Engineer: The target is the very-short-patch-repair endonuclease from Actinomycetes: MLGHRVDCLIGERLIVQIDGGHHVGAQRTSDIDHDARLMLRGYHVIRVSYVQLMHRWPEVQLLIMTAIAQGLHRA

The starting nanobody, numbered sequentially along the chain, is: QVQLVESGGGSVQAGGSLRLSCVASGDISSIIMVGWFRQAPGKEREGVAALFKKDGSTYYADSVKGRFTVSLDNAKNTVYLQMNSLKPEDTALYYCAALVNVPAPDYESALYFYWGQGTQVTVSA

In silico complex, binder last:
Amino acid sequence: MLGHRVDCLIGERLIVQIDGGHHVGAQRTSDIDHDARLMLRGYHVIRVSYVQLMHRWPEVQLLIMTAIAQGLHRA
Amino acid sequence: QVQLVESGGGSVQAGGSLRLSCVASGDISSIIMVGWFRQAPGKEREGVAALFKKDGSTYYADSVKGRFTVSLDNAKNTVYLQMNSLKPEDTALYYCAALVNVPAPDYESALYFYWGQGTQVTVSA
Repeated sequence: MLGHRVDCLIGERLIVQIDGGHHVGAQRTSDIDHDARLMLRGYHVIRVSYVQLMHRWPEVQLLIMTAIAQGLHRA
Repeated sequence: QVQLVESGGGSVQAGGSLRLSCVASGDISSIIMVGWFRQAPGKEREGVAALFKKDGSTYYADSVKGRFTVSLDNAKNTVYLQMNSLKPEDTALYYCAALVNVPAPDYESALYFYWGQGTQVTVSA
């Protein structure tokens, strides 16, 4: 299991991270670094904003389902 | 499974205030975000406000910023929507919703929205 906190792990290596989409400065840099470290460990990362969740959930759901159909959640 | 029960709707004159409540029960430790949506007759359901449990951050639609406040009472597992300076265009059926990280047989987890039954808010001119 991951040593770092993630919002949702689908299968073995598809991660969905959720944030406010208004992260700037140091927080944005920290998010970018965190995602890169996950990618280097073999994870696929989808980052989703609050606006996408509140107003575009069907698009987010389709994106996640497409990643699963491509096998990105499997090792 | 998560159950959501809304209350606090009603009728109020423009300029008035109402406070909606949403009591969550069941597997509430899996809730990532709790929020409020609304649907006026003949319109699409729209997002209003949300609170994210990991850091307490909030989201508000532009149409309600400065007038509505979402908050959480962890002891009561209750999310509130304080609605001030209400306008006739705020008239709608208001739904509580929770985004939950649930187990899935083929995926270990999945993201899923649970919805309450809705509570009516009517604002008269």

Analyst: All structures and binding effects here come from computation rather than measurement.

Engineer: If the binder carried N101->S and F113->P, would its binding get stronger?

Analyst: No, it is predicted to weaken greatly. In the binder's CDR3, N101 rests against target C8 and F113 against target W57. The mutant has no reliable placement on the target. Losing the aromatic contact could matter, but the two swaps can't be judged separately.

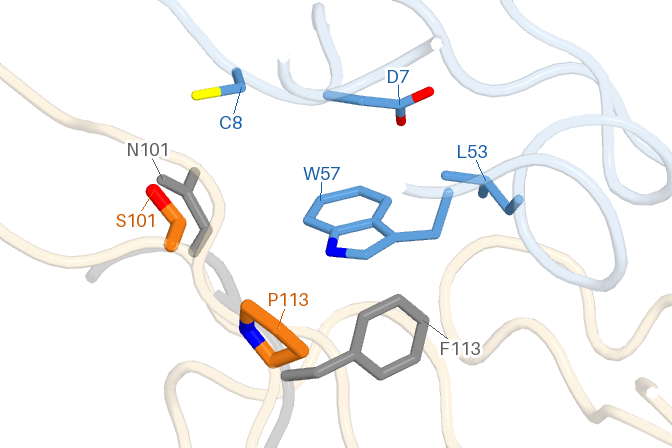
N101->S and F113->P near target C8 and W57, with old side chains gray, new ones orange and target residues blue. These views use one predicted model apiece and draw its polar contacts as dashes; the discussion ignores those that don't recur across predictions.

Engineer: Any binding penalty from N101->Q?

Analyst: None; it's a predicted bonus. Glutamine keeps the contact with target C8 and adds a hydrogen bond to the backbone of target L9. Its extra methylene probably lets the amide reach that strand. This mutant becomes the baseline, on which further swaps are made.

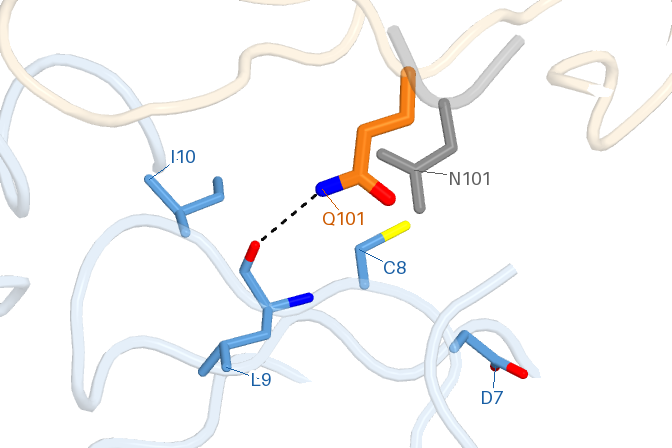
N101->Q beside target C8, L9 and I10.

Engineer: What happens to affinity when T58->A and Y59->M go into CDR2?

Analyst: Predicted affinity falls sharply. T58 only grazes target Y50, and alanine makes no lasting contact. Y59 lies against target Y50, M54 and H55 and hydrogen-bonds to H55, whereas methionine meets target G20 and Y50. The binder shifts, gaining CDR3 contacts with target W57 and Q61 but losing packing on the target's Y50, L53 and M54. The tyrosine may help hold it in register.

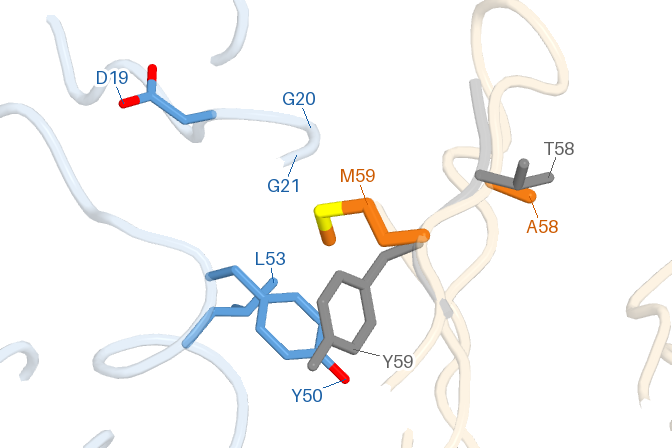
T58->A and Y59->M near target G20 and Y50, with the old binder laid onto the new pose.

Engineer: Compared with the baseline, does the mutant with I32->N, F52->E, S109->D and L111->F bind better?

Analyst: No, modelled binding declines steeply, and no convincing complex emerges. In the baseline, I32 skims target C8 and I18, F52 covers target I18 and Y50, S109 bonds to the target's L9 backbone, and L111 touches target C8. Adding acids beside this largely hydrophobic surface may be costly, as may the bulk at binder position 111.

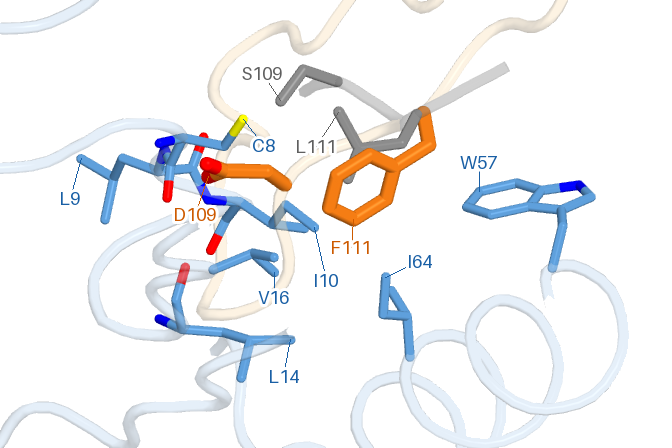
L111->F and S109->D near target C8, L9 and V16, with the mutant laid onto the earlier pose.

Engineer: I'm thinking about F52->Y alone. Worth it?

Analyst: Probably not; binding is predicted to fall a long way. The CDR2 phenylalanine sits against target I18 and Y50, and with tyrosine the binder can't be placed with confidence. Only a hydroxyl is added, so the site perhaps has no room for one at the tip of a rigid ring.

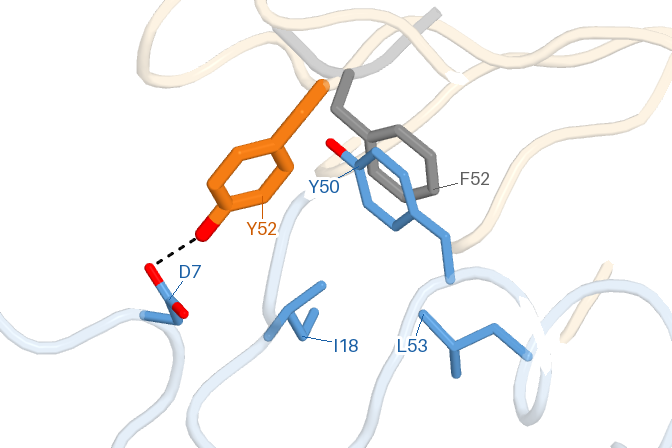
F52->Y among target D7, I18, Y50 and L53.

Engineer: Will I32->V with F113->I let the binder engage more strongly?

Analyst: No, much less strongly, by prediction. In CDR1, valine brushes target C8 and I18 just as isoleucine does, and I113 still meets target W57. The contacts don't explain so large a drop.

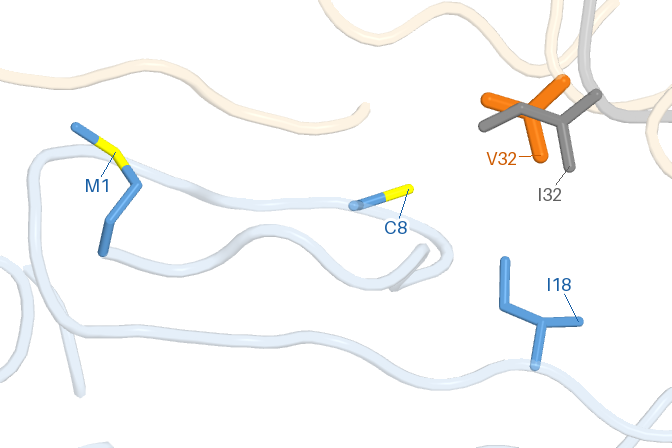
I32->V near target M1, C8 and I18.

Engineer: Would binding strengthen if the binder carried I32->L, K54->R, L99->I and S109->D?

Analyst: No, it is expected to weaken severely. Besides the faint I32 contact, these swaps involve K54's salt bridge to target D7, L99's packing against target L53 and W57, and S109's bond to the target's L9 backbone. Aspartate can't donate a hydrogen bond as serine's hydroxyl can, but without a dependable pose the cause stays open.

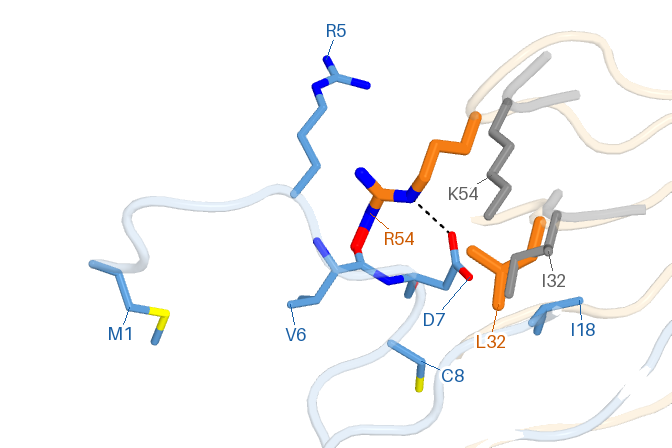
K54->R and I32->L near target D7, C8 and I18.

Engineer: Is there a penalty for F52->Y, Y59->V, Y107->L and F113->L?

Analyst: Yes, a heavy predicted penalty, with no settled binding mode. Aromatic contacts across the interface change together: F52 with target I18 and Y50, Y59 with target Y50, M54 and H55, Y107 with target I10 and I68, and F113 with target W57. F52->Y is very harmful alone, so this says little about the others.

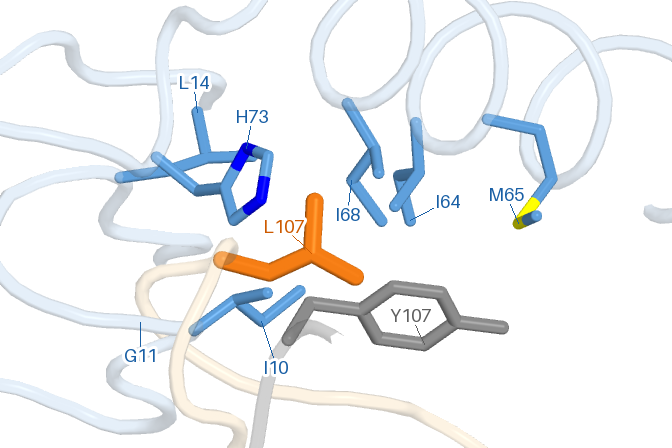
Y107->L near target I10, G11 and I68, with the mutant laid onto the earlier pose.

Engineer: How does affinity respond to F52->K and E108->D?

Analyst: Computed affinity rises. Like phenylalanine, K52 lies along target I18, but it also hydrogen-bonds to that residue's backbone, makes a backbone hydrogen bond with target Y50, and takes over the salt bridge to target D7 from binder K54. A flexible hydrocarbon stem with a positive tip seems to suit this spot. In CDR3, D108 touches target G11, where glutamate has no stable partner. Either swap could be responsible, and both join the baseline.

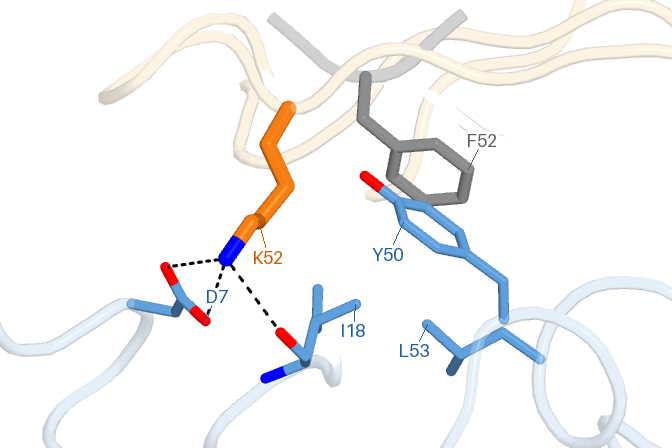
F52->K among target D7, I18, Y50 and L53.

Engineer: Against that baseline, does the Y59->N and L111->R version have improved binding?

Analyst: No, predicted binding declines drastically, leaving no trustworthy pose. Asparagine is probably too short to replace Y59, which spans target Y50 and M54 and bonds to H55. Arginine brings a charge to where L111 nestles against target C8, a setting that likely prefers a nonpolar group.

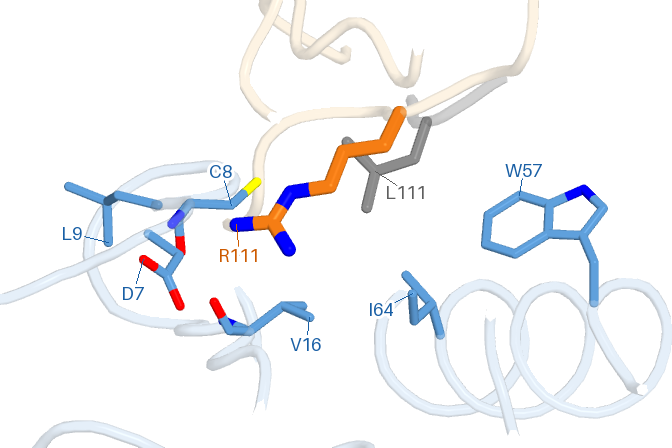
L111->R near target C8, V16, W57 and I64, with the mutant laid onto the earlier pose.

Engineer: What about A50->N, D106->L, D108->T and S109->T? Worth making?

Analyst: Probably not; a loss of binding is predicted. Binder A50 tucks against target Y50 and M54, while asparagine bonds to the target's G20 backbone instead. The pose moves, and binder K52 and S57 lose their backbone hydrogen bonds with target Y50. T108 gives up the target G11 contact, and binder positions 106 and 109 stay marginal. A small residue may be what lets CDR2 sit close to the helix.

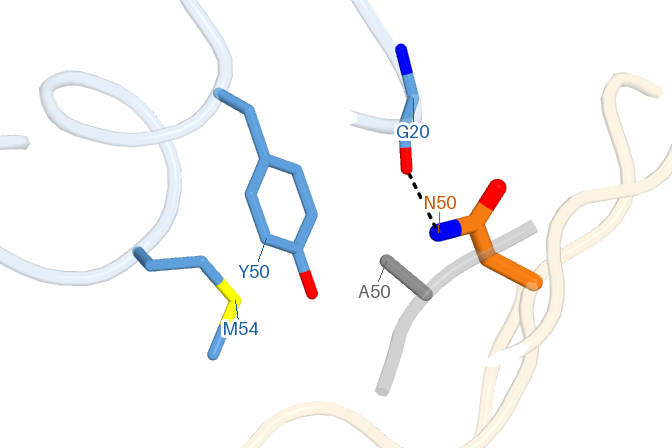
A50->N near target G20, Y50 and M54.

Engineer: Will K52->F, K54->R, Y107->F and Y112->F make the binder hold on more tightly?

Analyst: No, less tightly in the prediction. F52 covers target I18, Y50 and L53 but lacks lysine's polar bonds, although R54 picks up the salt bridge to target D7. F107 loses tyrosine's close fit against target M65 and I68, and binder position 112 remains peripheral. The result is consistent with K52 being useful, without isolating it.

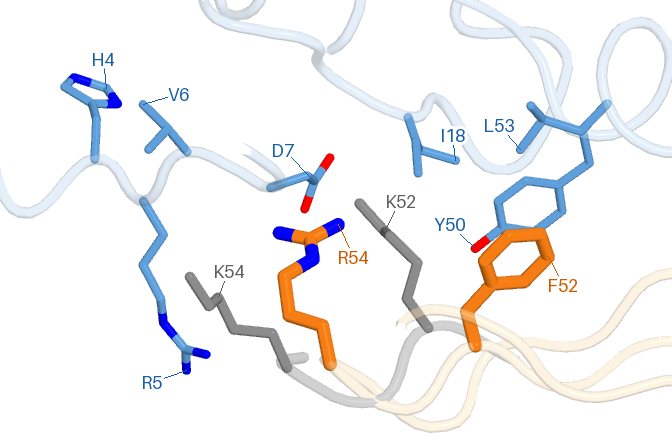
K52->F and K54->R near target D7, I18 and Y50.

Engineer: With K54->F, Y107->N, S109->Y and L111->I, would binding get stronger?

Analyst: No, it is modelled as far weaker. F54 leans on target R5 and V6 without lysine's bond to the V6 backbone, and N107 abandons target M65 and I68. Y109 gains contacts with target I10, G11 and H73, while I111 trades target C8 for W57, Q61 and I64. Binder Y59 also loses its bond to target H55. The new contacts apparently don't repay the lost ones.

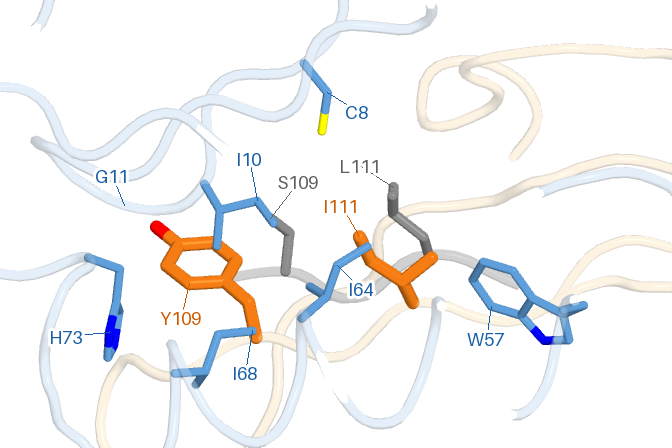
L111->I and S109->Y near target C8, I10, W57 and I64.

Engineer: Any cost to binding from S109->A and Y112->G?

Analyst: Yes, a predicted penalty. Both CDR3 positions only skim the target before and after, 109 near target I10 and I68, and 112 near target W57. However, binder Y107 loses its contact with target M65. Glycine may loosen the loop, an indirect effect the contacts can't establish.

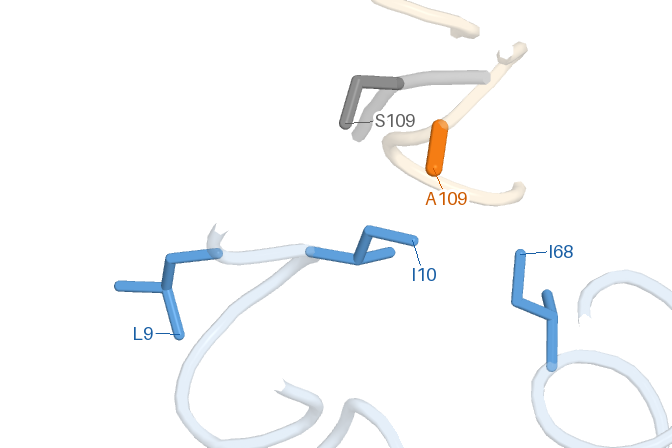
S109->A near target L9, I10 and I68.

Engineer: Where does affinity go with K54->T, Y59->H, D106->N and F113->T?

Analyst: Expected affinity drops steeply, and the mutant finds no clear seat. D106 is hardly involved, but K54 bonds to the target's V6 backbone, Y59 bonds to target H55, and F113 presses against target W57. Their smaller replacements may fall short of those partners.

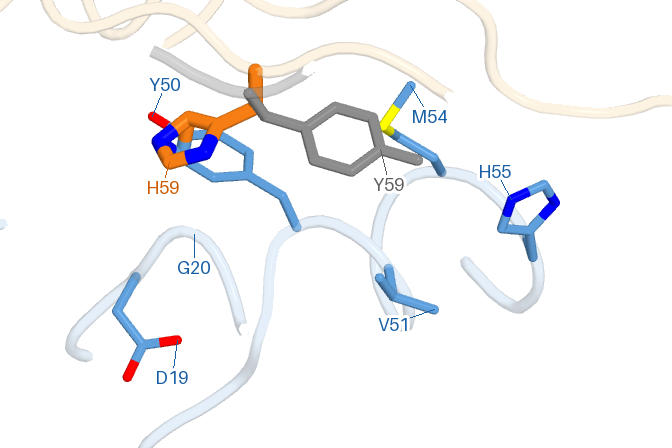
Y59->H near target Y50, M54 and H55.

Engineer: Does the mutant with Y59->E and L111->Q improve on the baseline?

Analyst: No, computed binding declines greatly, and its position on the target is uncertain. Y59's ring against target Y50 and M54 gives way to an acid, and L111 against target C8 to an amide. Both sites plausibly need hydrophobic cover.

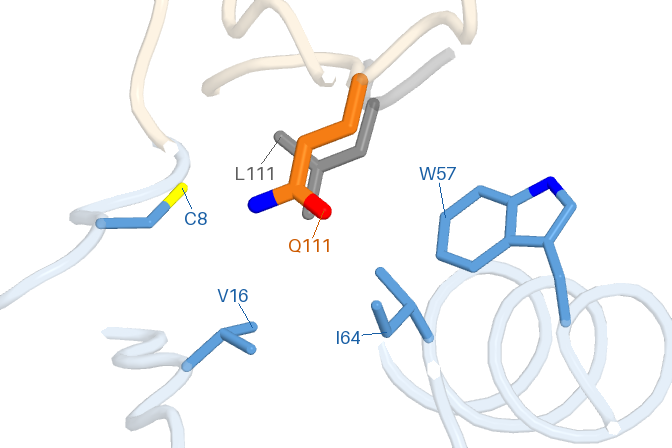
L111->Q near target C8, V16, W57 and I64, with the mutant laid onto the earlier pose.

Engineer: I'm considering K54->R, T58->H, Y107->F and A110->L. Worth it?

Analyst: Probably, yes. A gain in binding is predicted. R54 keeps lysine's bond to the target's V6 backbone, adds one to the H4 backbone, and joins binder K52 in pairing with target D7. Its broad guanidinium group can serve several acceptors at once. H58 stays at the fringe, F107 keeps target I68 but not M65, and L110 now grazes both, while binder L111 gains target I64. Arginine is a plausible contributor, but nothing isolates it, and earlier mutants pairing it with F52 fare worse. All four swaps enter the baseline.

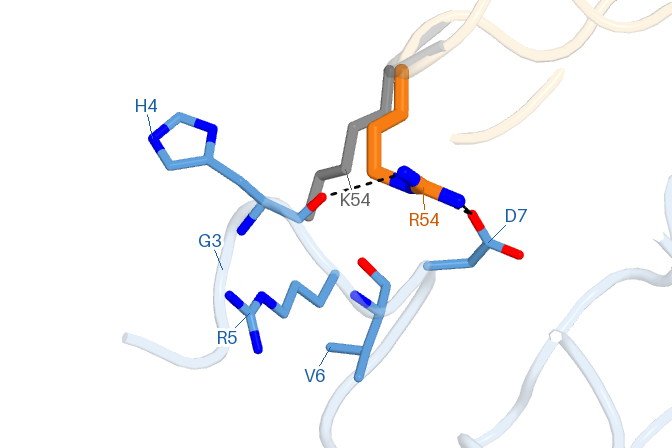
K54->R beside target H4, V6 and D7.

Engineer: Will Q101->G let the binder engage the target more strongly?

Analyst: No, less strongly, as modelled. Glycine loses glutamine's contact with target C8 and its bond to the L9 backbone. Binder F107, S109 and L111 gain contacts, but R54 and D108 lose their bonds to the backbones of target V6 and G11. This single swap supports the value of glutamine's reach.

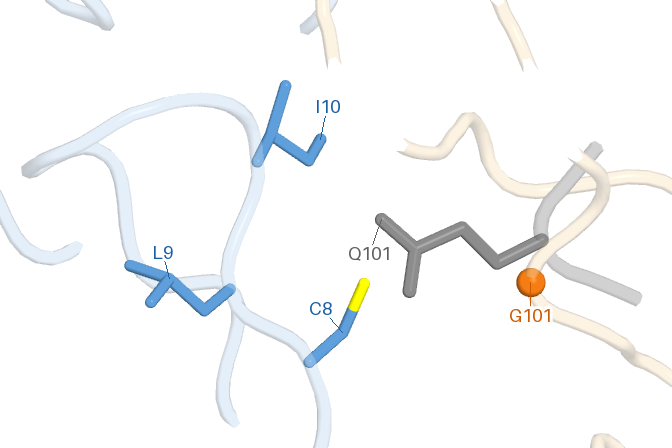
Q101->G beside target C8, L9 and I10.

Engineer: If the binder carried L99->V and F107->L, would it bind more strongly?

Analyst: No, it is predicted to weaken instead. L99 fits against target L53 and W57, whereas the shorter valine scarcely reaches W57. L107 still contacts target I68. Binder F113 gains target L53, and Y59 gains target V51 but loses its bond to H55. Lost reach at binder position 99 is a likely cause, though the missing ring may also count.

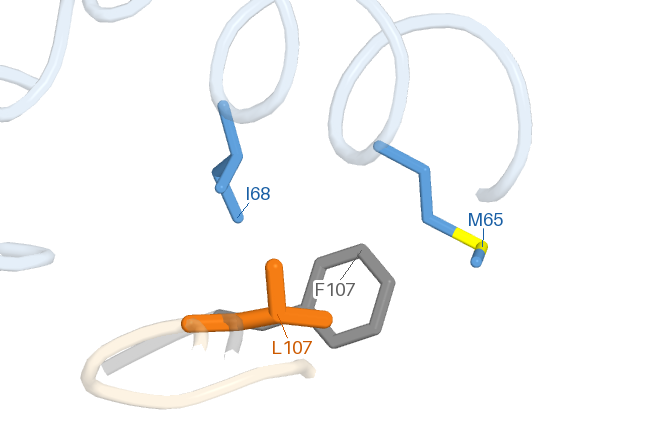
F107->L near target M65 and I68.

Engineer: Which design is best overall?

Analyst: The one carrying F52->K, K54->R, T58->H, N101->Q, Y107->F, E108->D and A110->L. It is predicted to bind far better than the start, with moderate confidence in its modelled interface.

Its sequence is: QVQLVESGGGSVQAGGSLRLSCVASGDISSIIMVGWFRQAPGKEREGVAALKKRDGSHYYADSVKGRFTVSLDNAKNTVYLQMNSLKPEDTALYYCAALVQVPAPDFDSLLYFYWGQGTQVTVSA

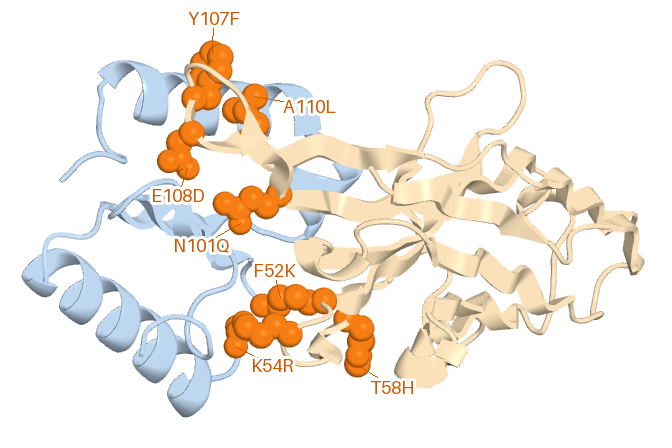
The whole final complex, with the target pale blue, the binder pale orange and side chains that differ from the start as orange spheres.

Engineer: So what does this target want from a binder?

Analyst: The predictions favor long side chains that reach its exposed backbone and its acidic D7. The clearest case is binder Q101 against target C8 and L9, which beats both asparagine and glycine. Positive K52 and R54 around target D7 also look favorable, though each arrives with other swaps.

They also favor hydrophobic cover on the target's helices: small A50 and aromatic Y59 against target Y50 and M54, L99 and F113 against target W57, L111 between target C8 and I64, and F107 against target I68.

They argue against tyrosine at binder position 52 and glycine at 101. Every mutant replacing binder Y59, L111 or F113 is predicted to be far worse, always alongside other swaps, so keeping those three is the cautious choice.